# Fitting a nanobody to a DUF4160 protein

Burying a greasy side chain releases water and tends to help a complex form, but burying a polar group has a cost unless it finds a new partner. This site on a DUF4160 domain-containing protein from Pseudomonadota poses both problems, mixing leucines, valines and prolines with charged residues across helices, a strand and a short loop.

Every outcome below comes from scoring a predicted structure, and neither the structures nor the outcomes have been confirmed by experiment.

Target: MATLVRHGANRIVIYSEDHRPSHVHVVGPEHAAVFLLNCNGDPLSHGPVEIRENHGFKGKDLVPIVALIEANLEKLCAEWRRVHGDY

Starting nanobody: QVQLVESGGGLVQAGGSLRLSCAASGYMEDLYYIGWFRQAPGKEREGVAAMFIFTGLILYADSVKGRFTISRDKGKNTVYLQMDSLKPEDTATYYCAAASLLSVSSHGKQWGQGTQVTVSS

Backbone model:
Amino acid sequence: MATLVRHGANRIVIYSEDHRPSHVHVVGPEHAAVFLLNCNGDPLSHGPVEIRENHGFKGKDLVPIVALIEANLEKLCAEWRRVHGDY
Amino acid sequence: QVQLVESGGGLVQAGGSLRLSCAASGYMEDLYYIGWFRQAPGKEREGVAAMFIFTGLILYADSVKGRFTISRDKGKNTVYLQMDSLKPEDTATYYCAAASLLSVSSHGKQWGQGTQVTVSS
Repeated sequence: MATLVRHGANRIVIYSEDHRPSHVHVVGPEHAAVFLLNCNGDPLSHGPVEIRENHGFKGKDLVPIVALIEANLEKLCAEWRRVHGDY
Repeated sequence: QVQLVESGGGLVQAGGSLRLSCAASGYMEDLYYIGWFRQAPGKEREGVAAMFIFTGLILYADSVKGRFTISRDKGKNTVYLQMDSLKPEDTATYYCAAASLLSVSSHGKQWGQGTQVTVSS
């Protein structure tokens, strides 16, 4: 497990035990979420990210988290590939 | 549920310009994506331009970079596609699409009816 990006008390992480498709976990003190990363596809057609799971975050609280994931998409995709070998 | 209506299509000579509009009405919670797609006869629908609302990130297909500009009117639920230096290859039906964060894939997008753009030589 590596914390790749922080947003306040929330951590954006990739677990070595996880499996494709490429994704990140957002882990906060009380809430968690999982975002799929569009590392292979056309972000124009499918967007750079898609939420897969949301455990307690309100929609407005996800906005800055999504913005941060989008801003770091290339880095996060590179780290996923480094850890897992493929997207 | 949001409803999308495109307008501004038409016939234009190569090298000319058109401005497409996409008016949104109704409601979409957590609107995340607004974009333009196009489909020429016998071809698959392809993405042209997209705006990701949370960050203001804007993306274009390589074939239209530098010629097309997506924009949004802050006071209205309207998204525009300014198309300059048009080529016959840009001839297609142009569609507006919108999606929430949970439904950004093509499966979950809301689509407009389309507007025809025809570029003559």

Numbering is sequential along each chain, with no antibody scheme. Mutations are always in the nanobody, and each design is built on and compared with the current lead, initially the starting sequence.

## 1. What does T55→K + L101→G do?

Result: Predicted binding is sharply reduced. In the lead, CDR2's T55 hydrogen-bonds to target E70, and CDR3's L101 rests on target I51 and V66. The mutant cannot be placed reliably, so the cause is uncertain, though glycine has no side chain to cover that nonpolar surface.

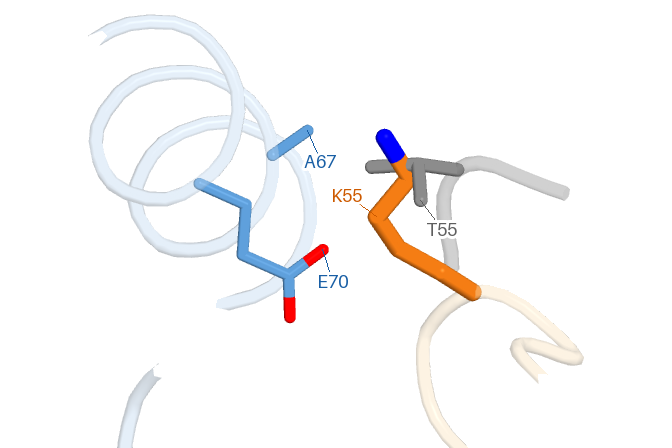
T55→K near target A67 and E70, with the old side chain gray, the new one orange and target residues blue. Dashes in these pictures mark polar contacts in a single prediction; some don't hold up in repeat predictions, and the text doesn't count them.

## 2. How does D30→F + F52→W fare?

Result: The pair is computed to be strongly favorable and becomes the current lead. CDR1's D30 had no stable contact, whereas F30 lies against target G59, K60 and V63. In CDR2, W52 keeps phenylalanine's contacts with target G47 and P48, reaches P43, E70 and L73, and hydrogen-bonds to the P43 and H46 backbone.

Both rings plausibly bury more surface, and tryptophan brings an NH donor. The pose also shifts, taking binder Y32 away from target E70.

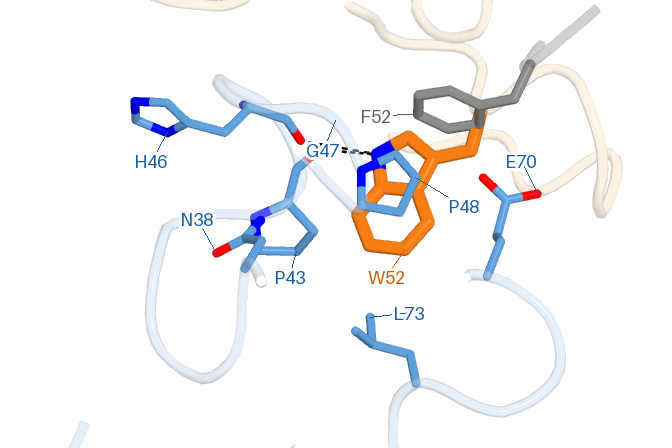
F52→W among target P43, H46, G47, P48, E70 and L73.

## 3. What about A50→L + L101→M?

Result: This design ranks far lower. In the lead, CDR2's A50 touches target L44, and L101 now meets target F35, L62, V63 and V66. Both replacements are longer and might crowd these spots, but no dependable pose emerges to test that idea.

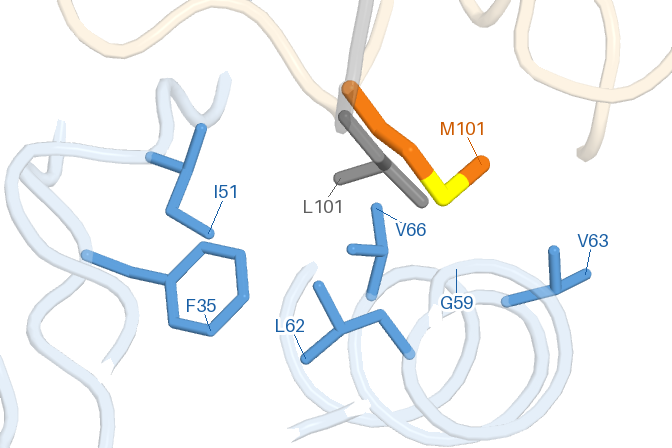
L101→M beside target F35, L62, V63 and V66.

## 4. Where does L101→V + S105→G rank?

Result: It ranks higher and takes over as the current lead. V101 gives up target F35 but keeps L62, V63 and V66 and adds I51 and G59. Nearby in CDR3, S105 only grazed the target strand, while G105 forms a backbone-to-backbone hydrogen bond with target I51. The smaller residues may let the loop settle closer.

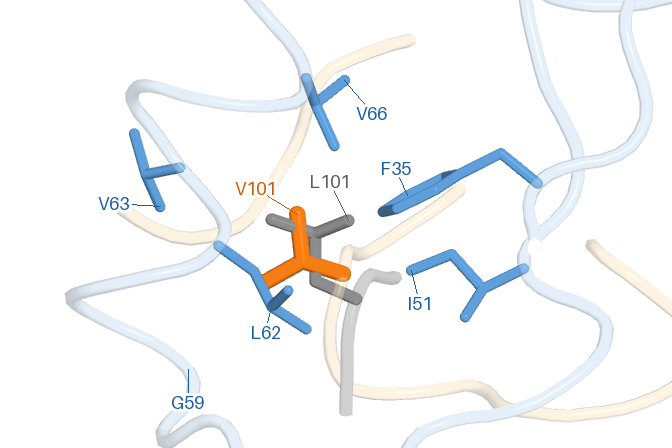
L101→V with target F35, I51, G59, L62, V63 and V66.

## 5. What follows from F30→V + L102→W?

Result: The design is far inferior by the score. CDR3's L102 hardly met the target, and W102 spreads over target I51, N54, G59 and L62. V30, however, only brushes the helix that F30 covered. The new tryptophan contacts may not make up for the missing ring.

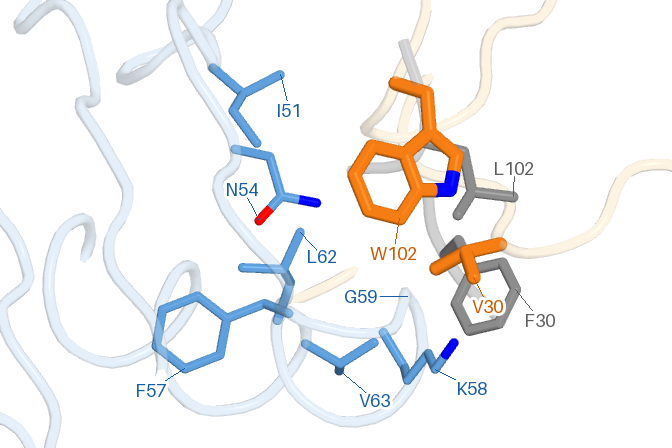
L102→W + F30→V near target I51, N54, G59, L62 and V63.

## 6. How does A50→I + L102→N compare?

Result: Predicted binding falls steeply. I50 still touches target L44, and N102 remains peripheral. Yet binder W52 loses its hydrogen bond to target P43, and T55 loses its backbone bond to target E70. Extra bulk at position 50 may disturb the rest of CDR2.

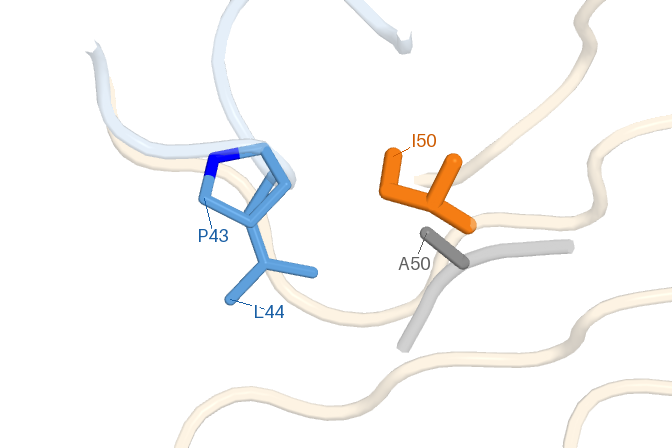
A50→I next to target P43 and L44.

## 7. What is the effect of F30→Y + W52→Y?

Result: The combination is computed to be strongly unfavorable. Y30 keeps the contacts of F30. Y52 hydrogen-bonds to the backbone of target H46 instead of P43, and no longer lies against P43 or L73. That points to the smaller ring at 52 as the likelier cause.

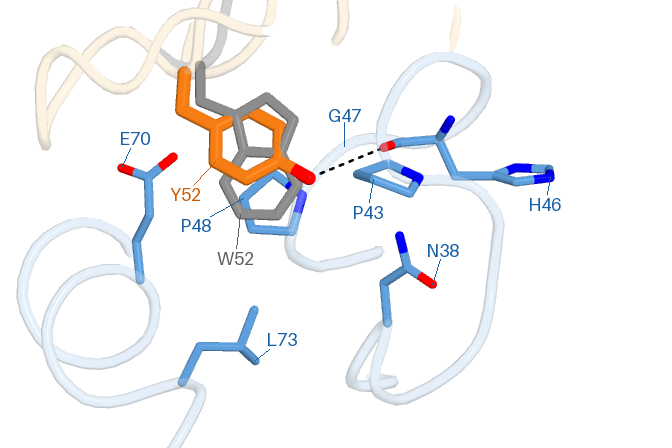
W52→Y among target P43, H46, G47, P48, E70 and L73.

## 8. And F30→Y + I53→L?

Result: Predicted binding is essentially unchanged, and the current lead stays. Y30 again covers target G59, K60 and V63, while CDR2's position 53 only skims target E70 with either residue. Tyrosine seems tolerated at 30, which strengthens the case against W52→Y in design 7.

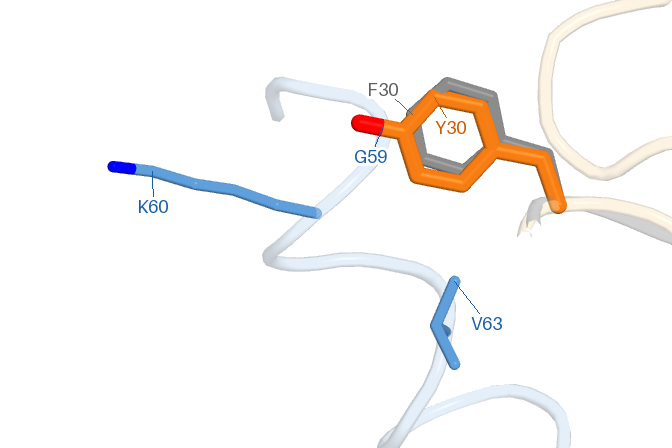
F30→Y against target G59, K60 and V63.

## 9. What happens with V101→P + G108→L?

Result: The design ranks much lower. Of valine's partners, P101 retains only target L62, perhaps because proline constrains the loop. Also in CDR3, L108 makes little more contact than glycine did, and K109 loses its hydrogen bond to the backbone of target S45.

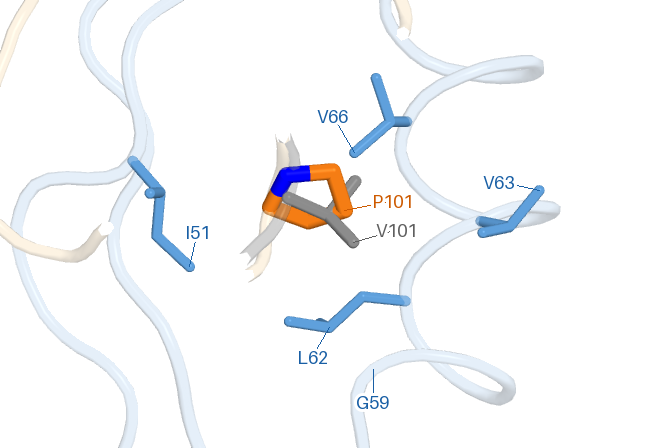
V101→P with target I51, G59, L62, V63 and V66.

## 10. How about V101→W + G108→Y?

Result: Predicted binding is greatly reduced. W101 touches target L62, V63 and V66 but loses I51 and G59, while Y108 gains target E50. Binder F30 parts from target K60, and Y32 from target V66, suggesting that the added bulk displaces neighbors.

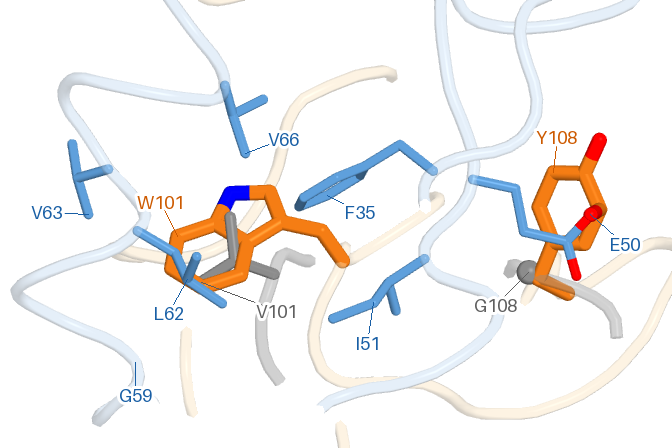
V101→W + G108→Y near target E50, I51, L62, V63 and V66.

## 11. What does F30→P + T55→I bring?

Result: It is markedly inferior by the score. P30 reaches only V63 on the target helix. I55 rests on target A67 and E70, but threonine's side-chain and backbone hydrogen bonds to E70 are gone. Isoleucine has no hydroxyl to offer a carboxylate, so both mutations could contribute.

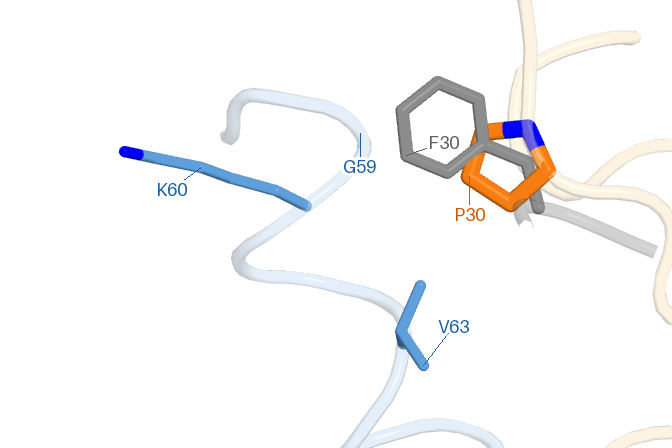
F30→P beside target G59, K60 and V63.

## 12. Where does F30→L + Y33→I land?

Result: It ranks far below the current lead. Both CDR1 rings had partners: F30 on the target helix, and Y33 on target H46 and G47, with a hydrogen bond to the L44 backbone. The mutant's placement is too uncertain to show which loss matters.

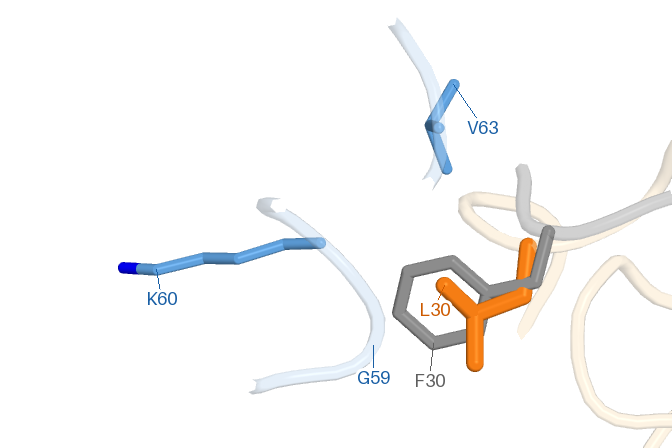
F30→L near target G59, K60 and V63.

## 13. How does W52→M + V104→R perform?

Result: The pair is computed to be highly unfavorable. M52 keeps only target G47 and P48 and cannot replace tryptophan's hydrogen bond. CDR3's V104 sat on target I51 and E53, whereas R104 just brushes target R52 and N54, bringing like charges near each other.

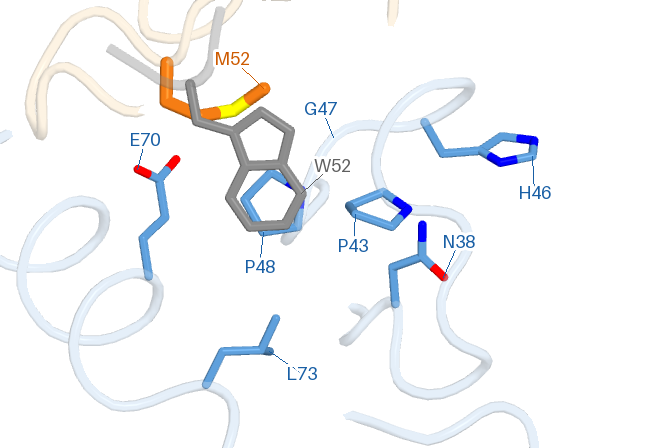
W52→M among target P43, G47, P48, E70 and L73.

## 14. What comes of F30→L + F54→Y?

Result: Predicted binding drops substantially. L30 makes only glancing contact with the target helix. In CDR2, Y54 keeps target V63 and A67 but loses V66, and W52's bond to target P43 disappears. A hydroxyl may suit this nonpolar patch poorly, though leucine could also explain the drop.

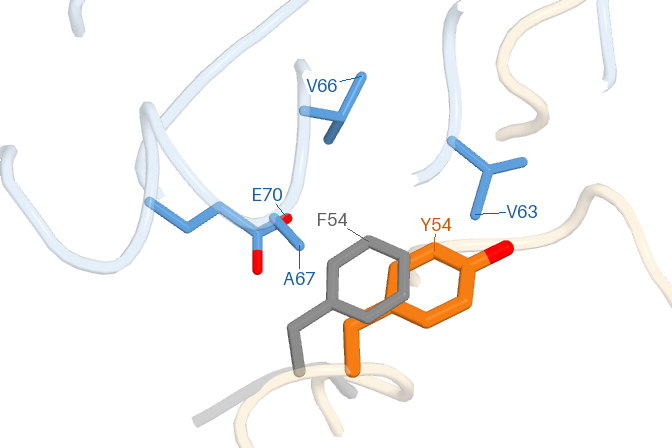
F54→Y by target V63, V66, A67 and E70.

## 15. What changes with F30→M + S100→A?

Result: The design ranks lower. M30 holds target G59 and V63 but misses K60. CDR3's S100 had little contact itself, yet in this mutant both V101 and G105 let go of target I51. Serine may help shape the loop.

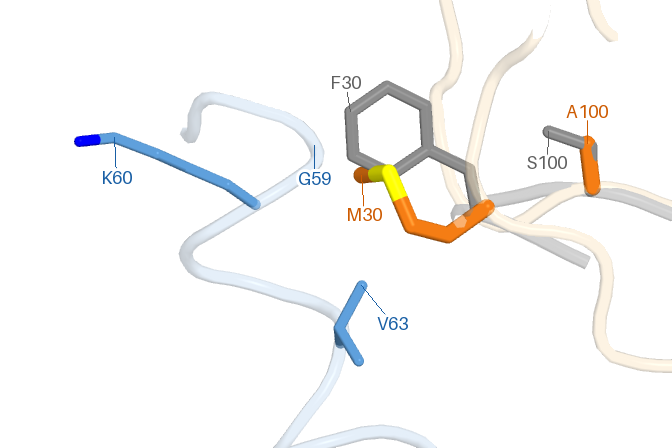
F30→M + S100→A, with target G59, K60 and V63.

## 16. How does Y32→H + S103→W score?

Result: It is inferior to the current lead. CDR1's Y32 touched target P48, V49 and V66 and hydrogen-bonded to the V49 backbone. H32 loses V66 and bonds to target E70 instead, while T55's backbone bond to E70 lapses. In CDR3, W103 stays as marginal as serine. Position 32 may prefer a larger, less polar ring.

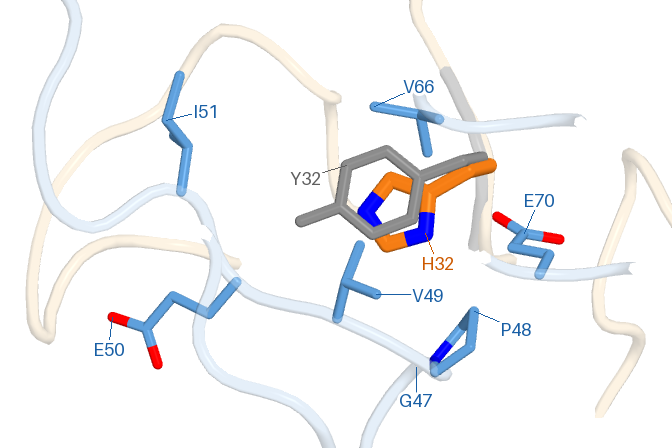
Y32→H among target P48, V49, V66 and E70.

## 17. What does Y32→F + A99→K yield?

Result: Predicted binding is improved, making this the current lead. F32 still sits on target P48, V49 and V66 but lacks tyrosine's hydrogen bond. CDR3's A99 had no lasting contact, whereas K99 hydrogen-bonds to the backbone of target H46 and V49. Lysine appears to take over the hydroxyl's role, so the mutations may work together.

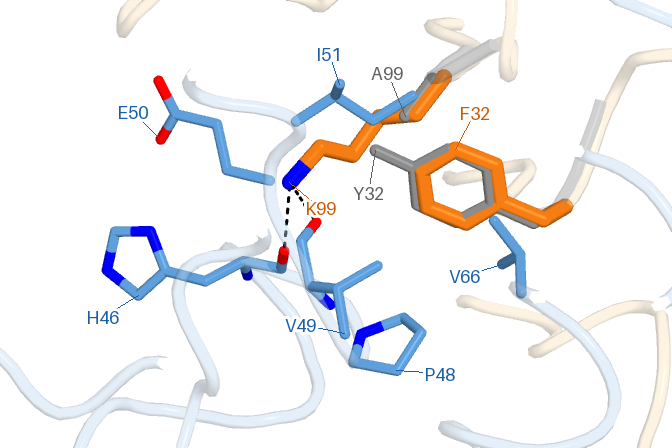
Y32→F + A99→K near target H46, P48, V49 and V66.

## 18. What about F32→L + G105→A?

Result: The pair is computed to be unfavorable. L32 loses target V49, while A105 keeps the backbone bond to target I51 and adds contact with E50. Binder K99 loses its backbone partners, suggesting that its placement depends on the shape of nearby residues.

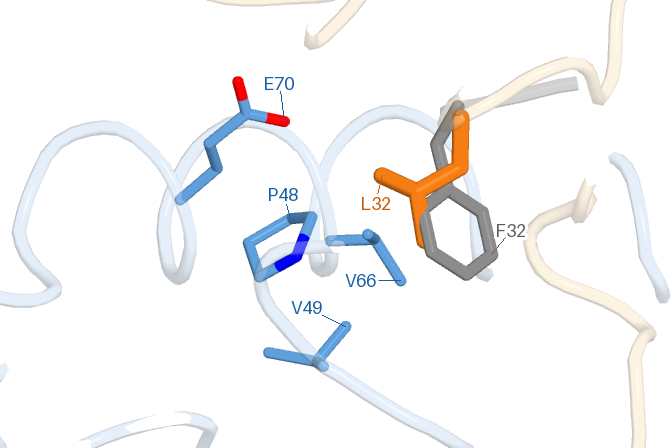
F32→L beside target P48, V49 and V66.

## 19. How does Y33→F + L59→D turn out?

Result: It ranks far lower. F33 stays against the target but cannot make tyrosine's hydrogen bond to the L44 backbone. CDR2's L59 covered target P43 and L44, which D59 scarcely reaches. Losing a polar anchor and putting a charge beside greasy residues could both be costly.

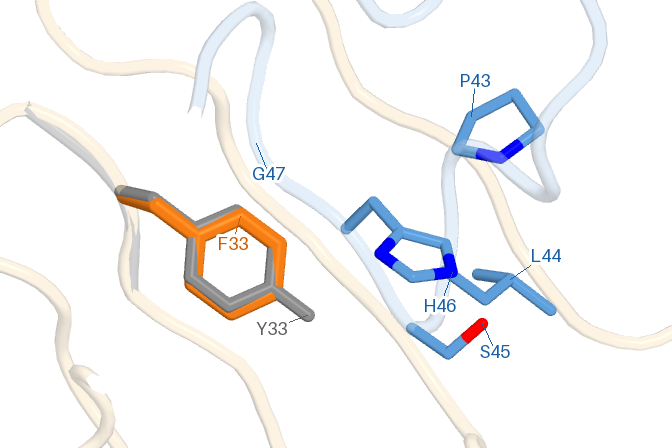
Y33→F along target P43, L44, S45, H46 and G47.

## The final design

Design 17 is the overall best, ranking far above the start with a confidently predicted interface. It carries D30→F + Y32→F + F52→W + A99→K + L101→V + S105→G.

Final sequence: QVQLVESGGGLVQAGGSLRLSCAASGYMEFLFYIGWFRQAPGKEREGVAAMWIFTGLILYADSVKGRFTISRDKGKNTVYLQMDSLKPEDTATYYCAAKSVLSVGSHGKQWGQGTQVTVSS

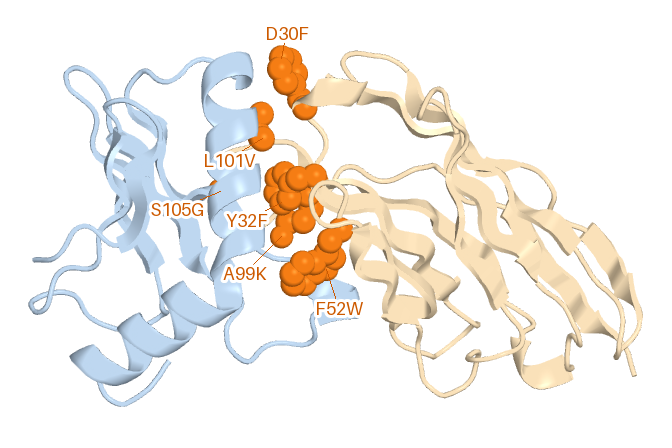
The final complex, with the target pale blue, the binder pale orange and side chains that differ from the start as orange spheres.

## What this target wants

Because mutations came in pairs, single-position preferences are inferences. The predictions favor nonpolar cover for the target helix from G59 to A67: an aromatic ring at binder position 30, phenylalanine at 54 and a compact valine at 101. Phenylalanine at binder 32 bridges target P48, V49 and V66, and tryptophan at binder 52 spans target P43, P48 and L73.

They also favor hydrogen bonds to the target backbone, with binder Y33 bonding to L44, W52 to P43, K99 to H46 and V49, G105 to I51 and K109 to S45. Binder T55 supplies a hydroxyl for target E70, while A50 and L59 meet target L44.

The predictions argue against extra bulk at binder 50, nonaromatic residues at 30, smaller side chains at 52, charge at 59 or 104, and glycine, proline or long side chains at 101. Designs with large residues added at the CDR3 margins, at 102, 103 or 108, all rank lower, even when those residues make new contacts.